# Design review: a nanobody against a plasmid stabilization protein

The starting design is a 119-residue nanobody (VHH) that lays all three CDRs against a mostly helical surface of a plasmid stabilization protein from Alphaproteobacteria. Every structure and binding outcome here is computed rather than measured.

Target sequence: MNLIYLADAVADIEAIGDYIAQDDPEQARRFLTSLRQFIESIADNPQRFRERVEWGRSVRAANFRKYLIIFEHDDEAVYVLRVASGRRNIVALLSDGPH

Starting design: EVQLVESGGGVVQPGGSLRLSCAASGFTISAYVMYWYRQAAGIERELIASINSRGSTKYVDSVKGRFTISRDNSENTMYLQMNSLRAEDTGLYYCAAFNPSTFRPRKYWGQGTLVTVSS

In silico complex, binder last:
Amino acid sequence: MNLIYLADAVADIEAIGDYIAQDDPEQARRFLTSLRQFIESIADNPQRFRERVEWGRSVRAANFRKYLIIFEHDDEAVYVLRVASGRRNIVALLSDGPH
Amino acid sequence: EVQLVESGGGVVQPGGSLRLSCAASGFTISAYVMYWYRQAAGIERELIASINSRGSTKYVDSVKGRFTISRDNSENTMYLQMNSLRAEDTGLYYCAAFNPSTFRPRKYWGQGTLVTVSS
Repeated sequence: MNLIYLADAVADIEAIGDYIAQDDPEQARRFLTSLRQFIESIADNPQRFRERVEWGRSVRAANFRKYLIIFEHDDEAVYVLRVASGRRNIVALLSDGPH
Repeated sequence: EVQLVESGGGVVQPGGSLRLSCAASGFTISAYVMYWYRQAAGIERELIASINSRGSTKYVDSVKGRFTISRDNSENTMYLQMNSLRAEDTGLYYCAAFNPSTFRPRKYWGQGTLVTVSS
């Protein structure tokens, strides 16, 4: 299944990588590599993650460490919408629109 | 071709100041985390300062309050202002750049500029 990162998700990942890299660029590289591999595994079977209808949209989420990967899918692709800290207000995050 | 070129090194007396520059070519630094490292003789290269793409800075304790890292994205250049220099600041100073890209996280190194603090 194809994997598509929306602009907000790319920006979210870059911000996390920026934060880690200030102290240790090699740790940031390892984190980004592991995160990418995990997101790729979502595309193998995205239906194993339940729909989060409580967030007011037809989206799914997967946990990676302290982060949530928020995505949706159709017959052709998985669309990565956001990558956020699990303490963020996800409903507000999804309502902001693209950055 | 990607390059980072340091300049501004030289000989200075204790208590003096120097400003190092790191000019980037072949890429734009705007999305990069930028670093200064130093290497004294017989010691492994040490990270001393970093500045992320949003301008947030971090320093090791031994330079905090004396050194200031900054960036000018319009000039594609990073700087290190070094004040109150000490003999132990002597060494090769390297700039480095890291792209926290989702797809190709990469790190680049400069060649170094020599700083000598001697009386």

Residues are numbered sequentially along each chain, not by an antibody scheme. In CDR1, V33 and Y35 cover target D18, A21, Q22 and P25. CDR2 is more polar: S50, N52 and S56 hydrogen-bond with target Q22, S53 with target D18, and K58 forms a salt bridge with target D23.

In CDR3, F98 lies across the target from A21 to L32, P100 rests on target G17 and D18, and P105 on target R29 and L32. Binder T102 and F103 reach Y5, on a strand of the target, and binder K107 leans on target P25. This sequence is the first working design, the one each mutant is built on and compared with until another replaces it.

## 1. P105->V

Once P105->V is in the sequence, predicted affinity is far lower. In the working design, this CDR3 proline sits against target R29 and L32, whereas the valine mutant cannot be placed on the target with confidence. Valine is nonpolar and similar in size, so the loss may come from giving up the proline ring, which restricts the backbone as well as providing a contact surface. P105 stays.

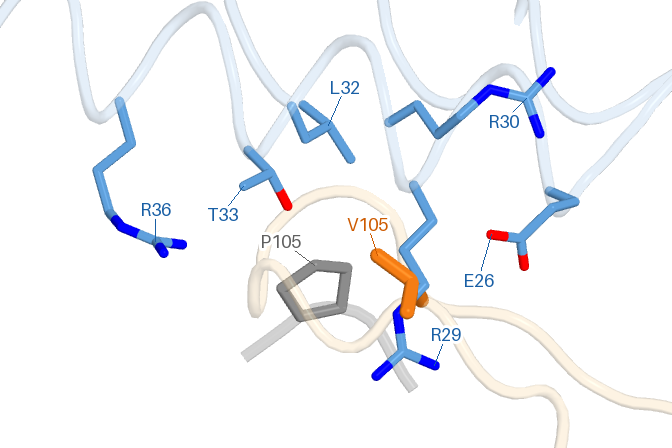
P105->V laid onto the earlier pose, with the old side chain gray, the new one orange and target residues, including R29 and L32, blue. Throughout, dashed lines are the polar contacts of just the one model drawn; the discussion ignores those that don't recur across predictions.

## 2. Y35->V

Think of Y35->V as a large downgrade to predicted binding. Y35 does two jobs from CDR1, hydrogen-bonding to the backbone of target A21 and packing against target A21 and P25. With valine, no reliable pose emerges. A short aliphatic side chain has neither the reach of the ring nor its hydroxyl, so both jobs are probably lost together. The tyrosine is kept.

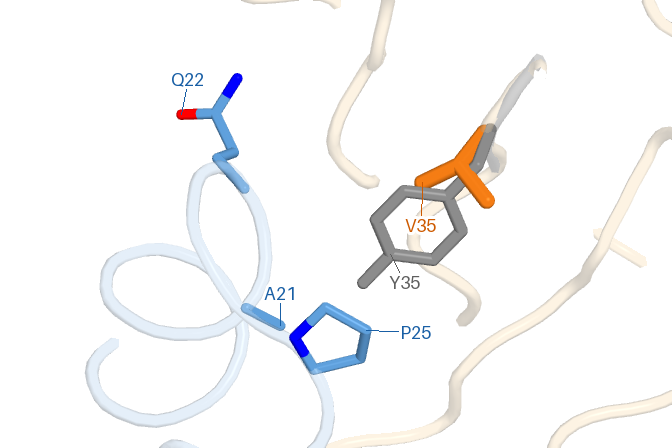
Y35->V overlaid on the earlier pose, beside target A21, Q22 and P25.

## 3. F103->W

Relative to the working design, F103->W is predicted to be highly detrimental to binding. The CDR3 phenylalanine rests against target Y5, and the tryptophan mutant has no well-defined position on the target. An aromatic ring alone is apparently not enough. The larger indole may fit poorly, or its NH may lack a partner. F103 remains.

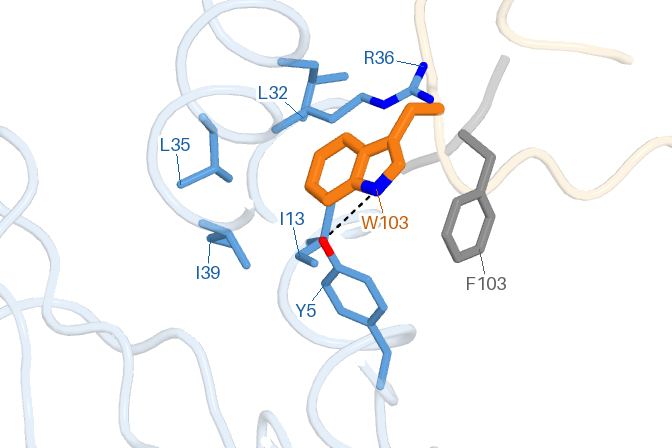
F103->W among target residues including Y5, I13, L32 and R36.

## 4. P105->Y

P105->Y yields a binder expected to grip the target much less firmly than the working design. Proline's contacts with target R29 and L32 again give way to an uncertain pose. Tyrosine could in principle stack on an arginine, yet it fails as valine does. That two such different side chains fail suggests that the loop depends on proline's own geometry, and the working design is unchanged.

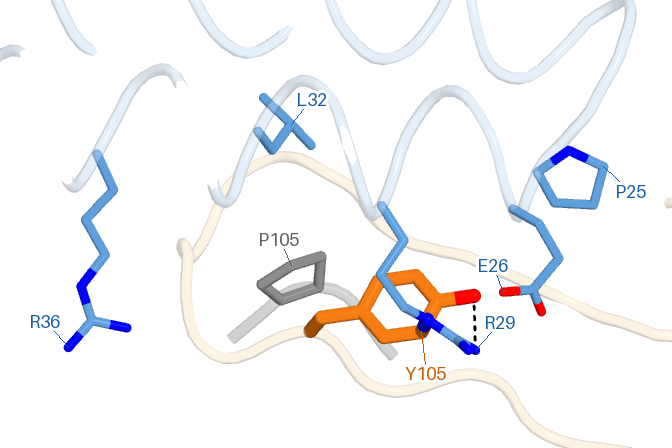
P105->Y with target P25, E26, R29, L32 and R36.

## 5. T102->S

If the binder undergoes T102->S, its complex with the target is predicted to form far less readily. T102, in CDR3, touches target Y5 and I13, while the serine mutant finds no convincing placement. Serine keeps the hydroxyl and drops only a methyl group. The likely cost is therefore nonpolar contact, or the conformational restraint that a branched side chain gives a loop. The substitution is dropped.

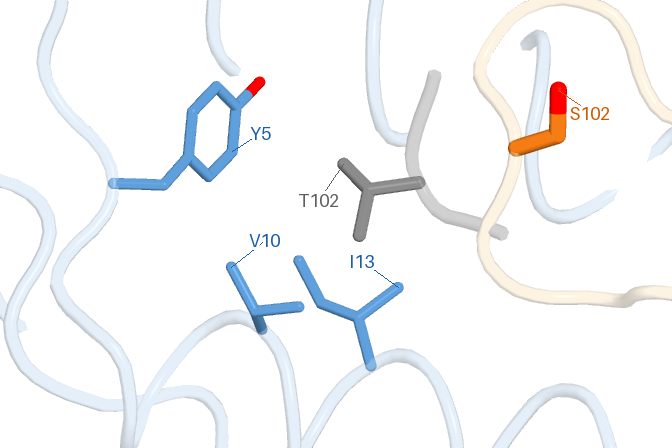
T102->S superimposed on the earlier pose, near target Y5, V10 and I13.

## 6. T102->P

It seems from the prediction that the T102->P mutant binds much more strongly than the working design. Position 102 keeps its contact with target I13 and trades target Y5 for V10, and neighbouring binder F103 now reaches V10 too.

Proline offers a nonpolar ring to two aliphatic side chains, and it may also hold CDR3 in a shape that suits them. Together with the serine result, this suggests that packing and restraint matter more here than a hydroxyl. T102->P is carried into the working design.

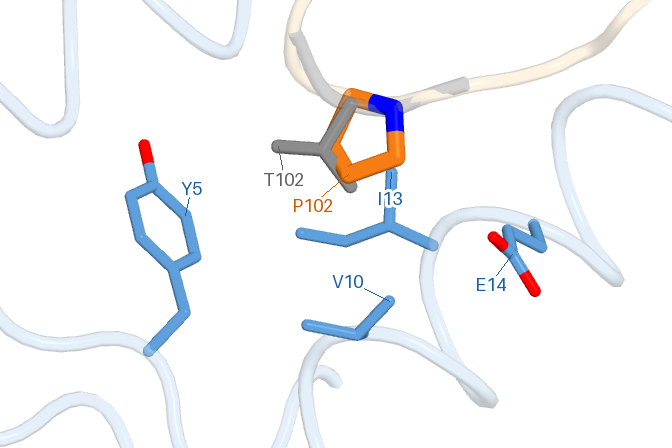
T102->P with target Y5, V10, I13 and E14.

## 7. S53->A

With S53->A in the sequence, computed affinity falls sharply. In the working design, this CDR2 serine hydrogen-bonds to target D18 through both its backbone and its side chain. The alanine mutant has no dependable pose. A backbone NH and a hydroxyl make a good pair of donors for a carboxylate, and removing the hydroxyl probably undoes that hold. S53 is retained.

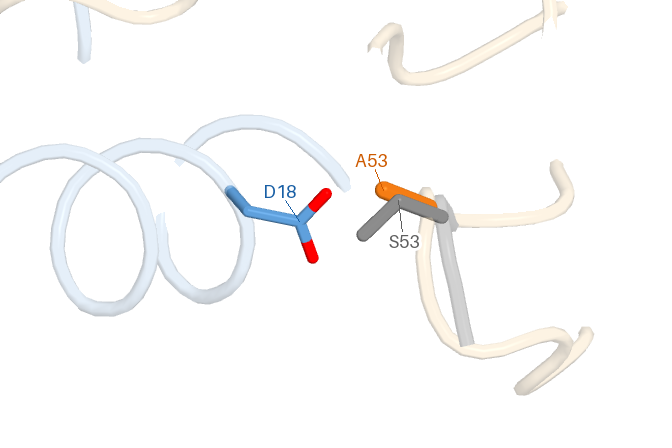
S53->A laid onto the earlier pose, next to target D18.

## 8. S50->R

S50->R amounts to a severe downgrade in predicted binding. The small CDR2 serine makes a hydrogen bond to the backbone of target Q22, and with arginine the binding mode becomes uncertain. Arginine can also donate hydrogen bonds, but it needs far more room. A plausible reading is that the target backbone comes too close here for a large side chain. Serine stays.

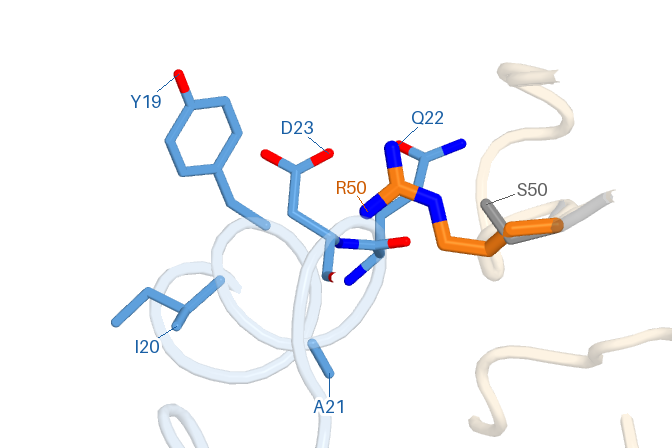
S50->R overlaid on the earlier pose, alongside target Y19 through D23.

## 9. S101->V

S101->V is expected to harm binding greatly relative to the working design. S101, in CDR3, only grazes target E14 and L32, yet the mutant cannot be confidently positioned. Such light contacts do not explain the result. The residue now lies between binder P100 and P102, so one possibility is that a branched side chain disturbs a tightly constrained stretch of loop. S101 is kept.

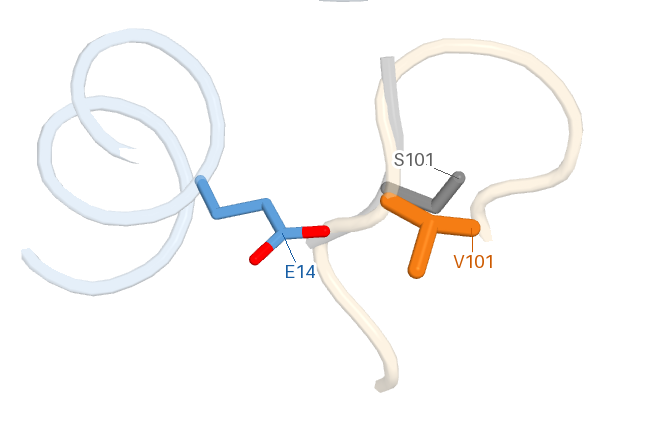
S101->V beside target E14.

## 10. F98->V

F98->V gives a binder whose modelled grip is far weaker than that of the working design. This CDR3 phenylalanine spreads over target A21, P25, A28, R29 and L32, a largely nonpolar helical patch where the small alanines leave room for a ring. The valine mutant settles into no trustworthy pose. Although hydrophobic, valine is probably too short to cover the patch, and F98 remains.

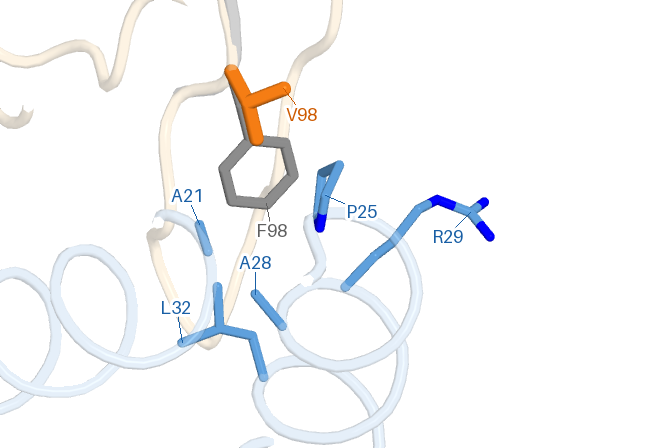
F98->V superimposed on the earlier pose, with target A21, P25, A28, R29 and L32.

## 11. S56->T

If the binder takes on S56->T, the complex is predicted to form about as readily as before. Both serine and threonine hydrogen-bond to target Q22 through the CDR2 backbone. Because that bond does not use the side chain, the extra methyl group appears to matter little. With no clear gain, the working design keeps S56.

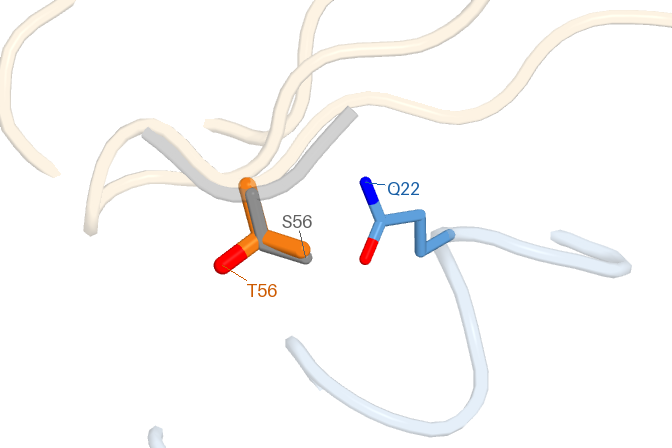
S56->T next to target Q22.

## 12. K107->T

The K107->T mutant appears, as computed, to bind more strongly than the working design. The CDR3 lysine lies against target P25, which threonine only brushes. The new contacts are elsewhere: binder S56 adds a side-chain hydrogen bond to target Q22, and binder P100 extends its packing to target E14.

The benefit thus looks indirect. Removing a long, positively charged side chain may let the rest of the interface settle more closely. K107->T joins T102->P in the working design.

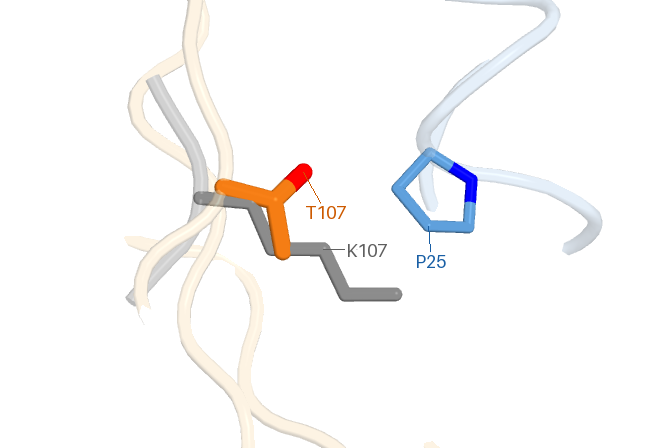
K107->T beside target P25.

## 13. S56->R

Once S56->R is in place, predicted affinity is essentially unchanged. Arginine keeps the backbone hydrogen bond to target Q22 and loses the one made by the serine hydroxyl, while binder V33 picks up contact with the same glutamine. As with threonine, the backbone seems to do the important work at position 56, leaving the side chain free to vary. The substitution is not carried forward.

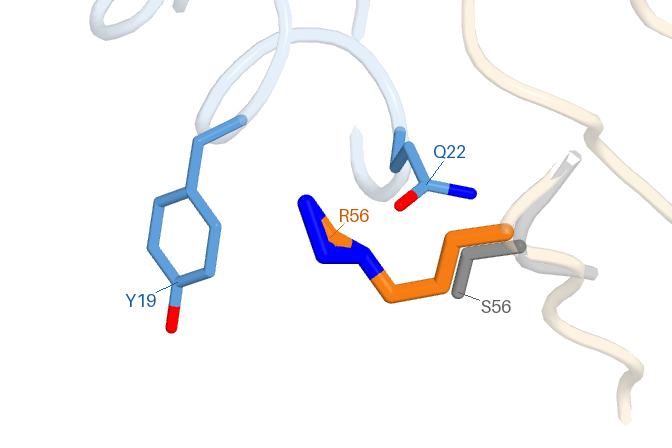
S56->R with target Y19 and Q22.

## 14. P100->N

Think of P100->N as a major setback for predicted binding. The CDR3 proline lies along target E14, G17 and D18, where glycine's lack of a side chain allows a close approach to the helix. Asparagine contacts only E14, packing against it and hydrogen-bonding to its backbone.

Binder R54 gains a salt bridge with target D18, but binder S56 loses its side-chain bond to target Q22 and binder F103 leaves target V10. The new polar contacts apparently cannot make up for the lost packing and, perhaps, a looser loop. P100 stays.

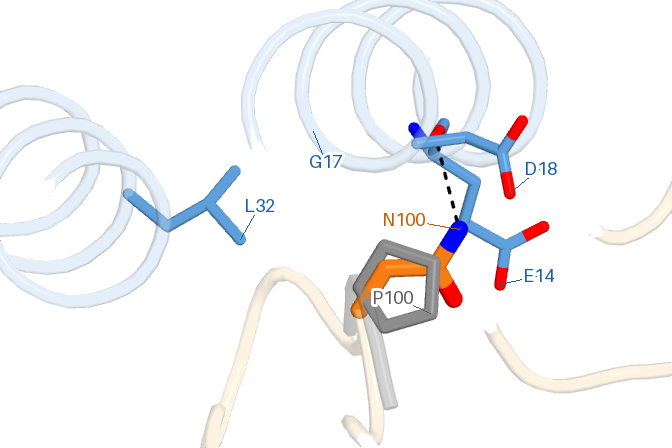
P100->N with target E14, G17, D18 and L32.

## 15. V33->H

Compared with the working design, V33->H is predicted to be very detrimental to binding. The CDR1 valine fits against target D18 and A21. Histidine touches and hydrogen-bonds to D18 but gives up A21.

The effects spread into CDR2, where N52 loses both its hydrogen bond and its packing with target D18, and S50 loses its bond to the backbone of target Q22. Binder Y37 gains contact with target P25 and binder K58 a hydrogen bond to Q22, evidently without compensating. The bulkier ring probably displaces a polar network that already fits well. V33 is retained.

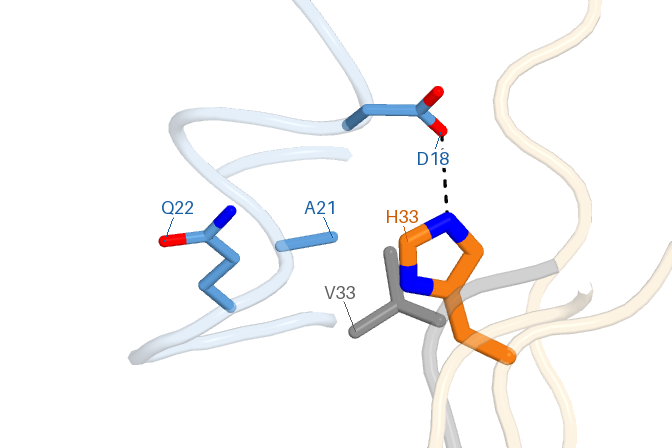
V33->H beside target D18, A21 and Q22.

## 16. S50->Y

S50->Y produces a binder expected to hold the target far less firmly than the working design. Where serine bonds to the backbone of target Q22, tyrosine leaves the complex without a credible pose. It has a hydroxyl too, but at the far end of a rigid ring. With arginine also failing here, lack of space is the simplest inference, and S50 remains.

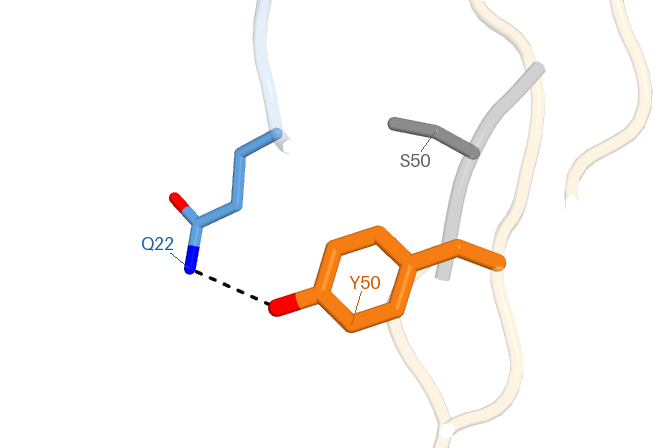
S50->Y next to target Q22.

## 17. T107->I

If the binder undergoes T107->I, the complex is expected to form about as readily as with threonine. Isoleucine turns a glancing contact with target P25 into packing against P25 and E26, while binder S56 loses its side-chain bond to target Q22. These changes may offset each other. The result also fits the idea that the earlier gain at position 107 comes mainly from removing lysine. T107 is kept.

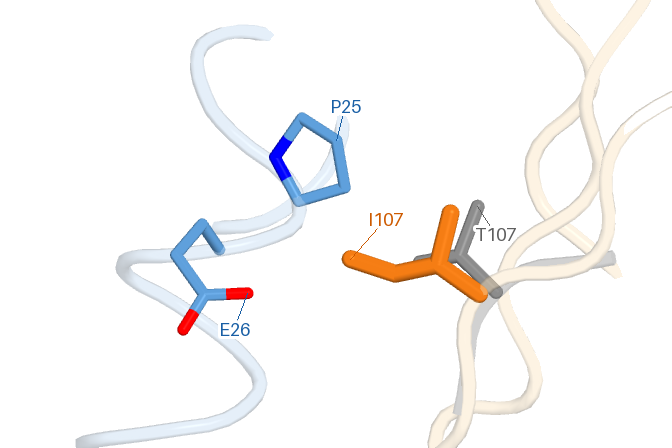
T107->I with target P25 and E26.

## The final design

The best design overall carries T102->P and K107->T. It is predicted to bind far better than the starting design, although confidence in its modelled interface is only moderate.

Final sequence: EVQLVESGGGVVQPGGSLRLSCAASGFTISAYVMYWYRQAAGIERELIASINSRGSTKYVDSVKGRFTISRDNSENTMYLQMNSLRAEDTGLYYCAAFNPSPFRPRTYWGQGTLVTVSS

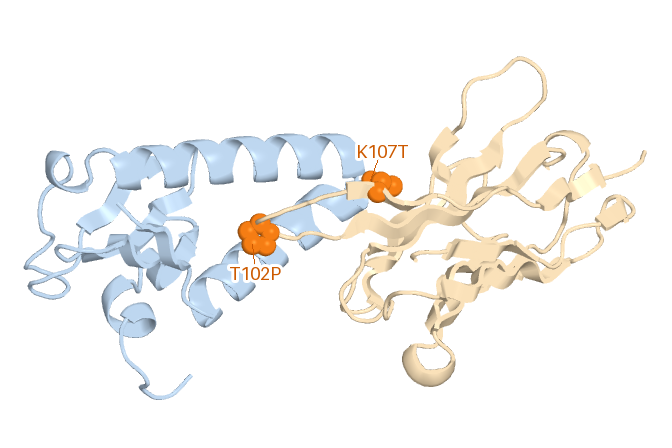
The whole final complex, with the target pale blue, the binder pale orange and the side chains from T102->P and K107->T as orange spheres.

## What this target wants from a binder

The predictions favor a proline-rich CDR3 that brings nonpolar rings to the target's helical surface. Binder P100 covers target E14, G17 and D18, P102 meets target V10 and I13, and P105 lies on target R29 and L32. Aromatic residues complete the packing: F98 on the patch around target A28, F103 on target Y5 and V10 with a backbone hydrogen bond to target R36, and Y35 from CDR1 on target A21 and P25.

Around target D18 and Q22, they favor small side chains, with serines at binder positions 50 and 53 and a compact valine at 33. Binder N52 bonds to both of those target residues and K58 pairs with target D23, though neither is tested by substitution. There is more freedom at binder position 56, where serine, threonine and arginine perform similarly, and at 107, where threonine improves on lysine and isoleucine does about as well as threonine.

The changes to avoid, on these predictions, are extra bulk at binder positions 33, 50, 101 and 103, smaller side chains at 35 and 98, loss of the hydroxyl at 53, and replacement of the CDR3 prolines. A new hydrogen bond or salt bridge appears to be a poor trade when it disturbs the packing and polar contacts already in place.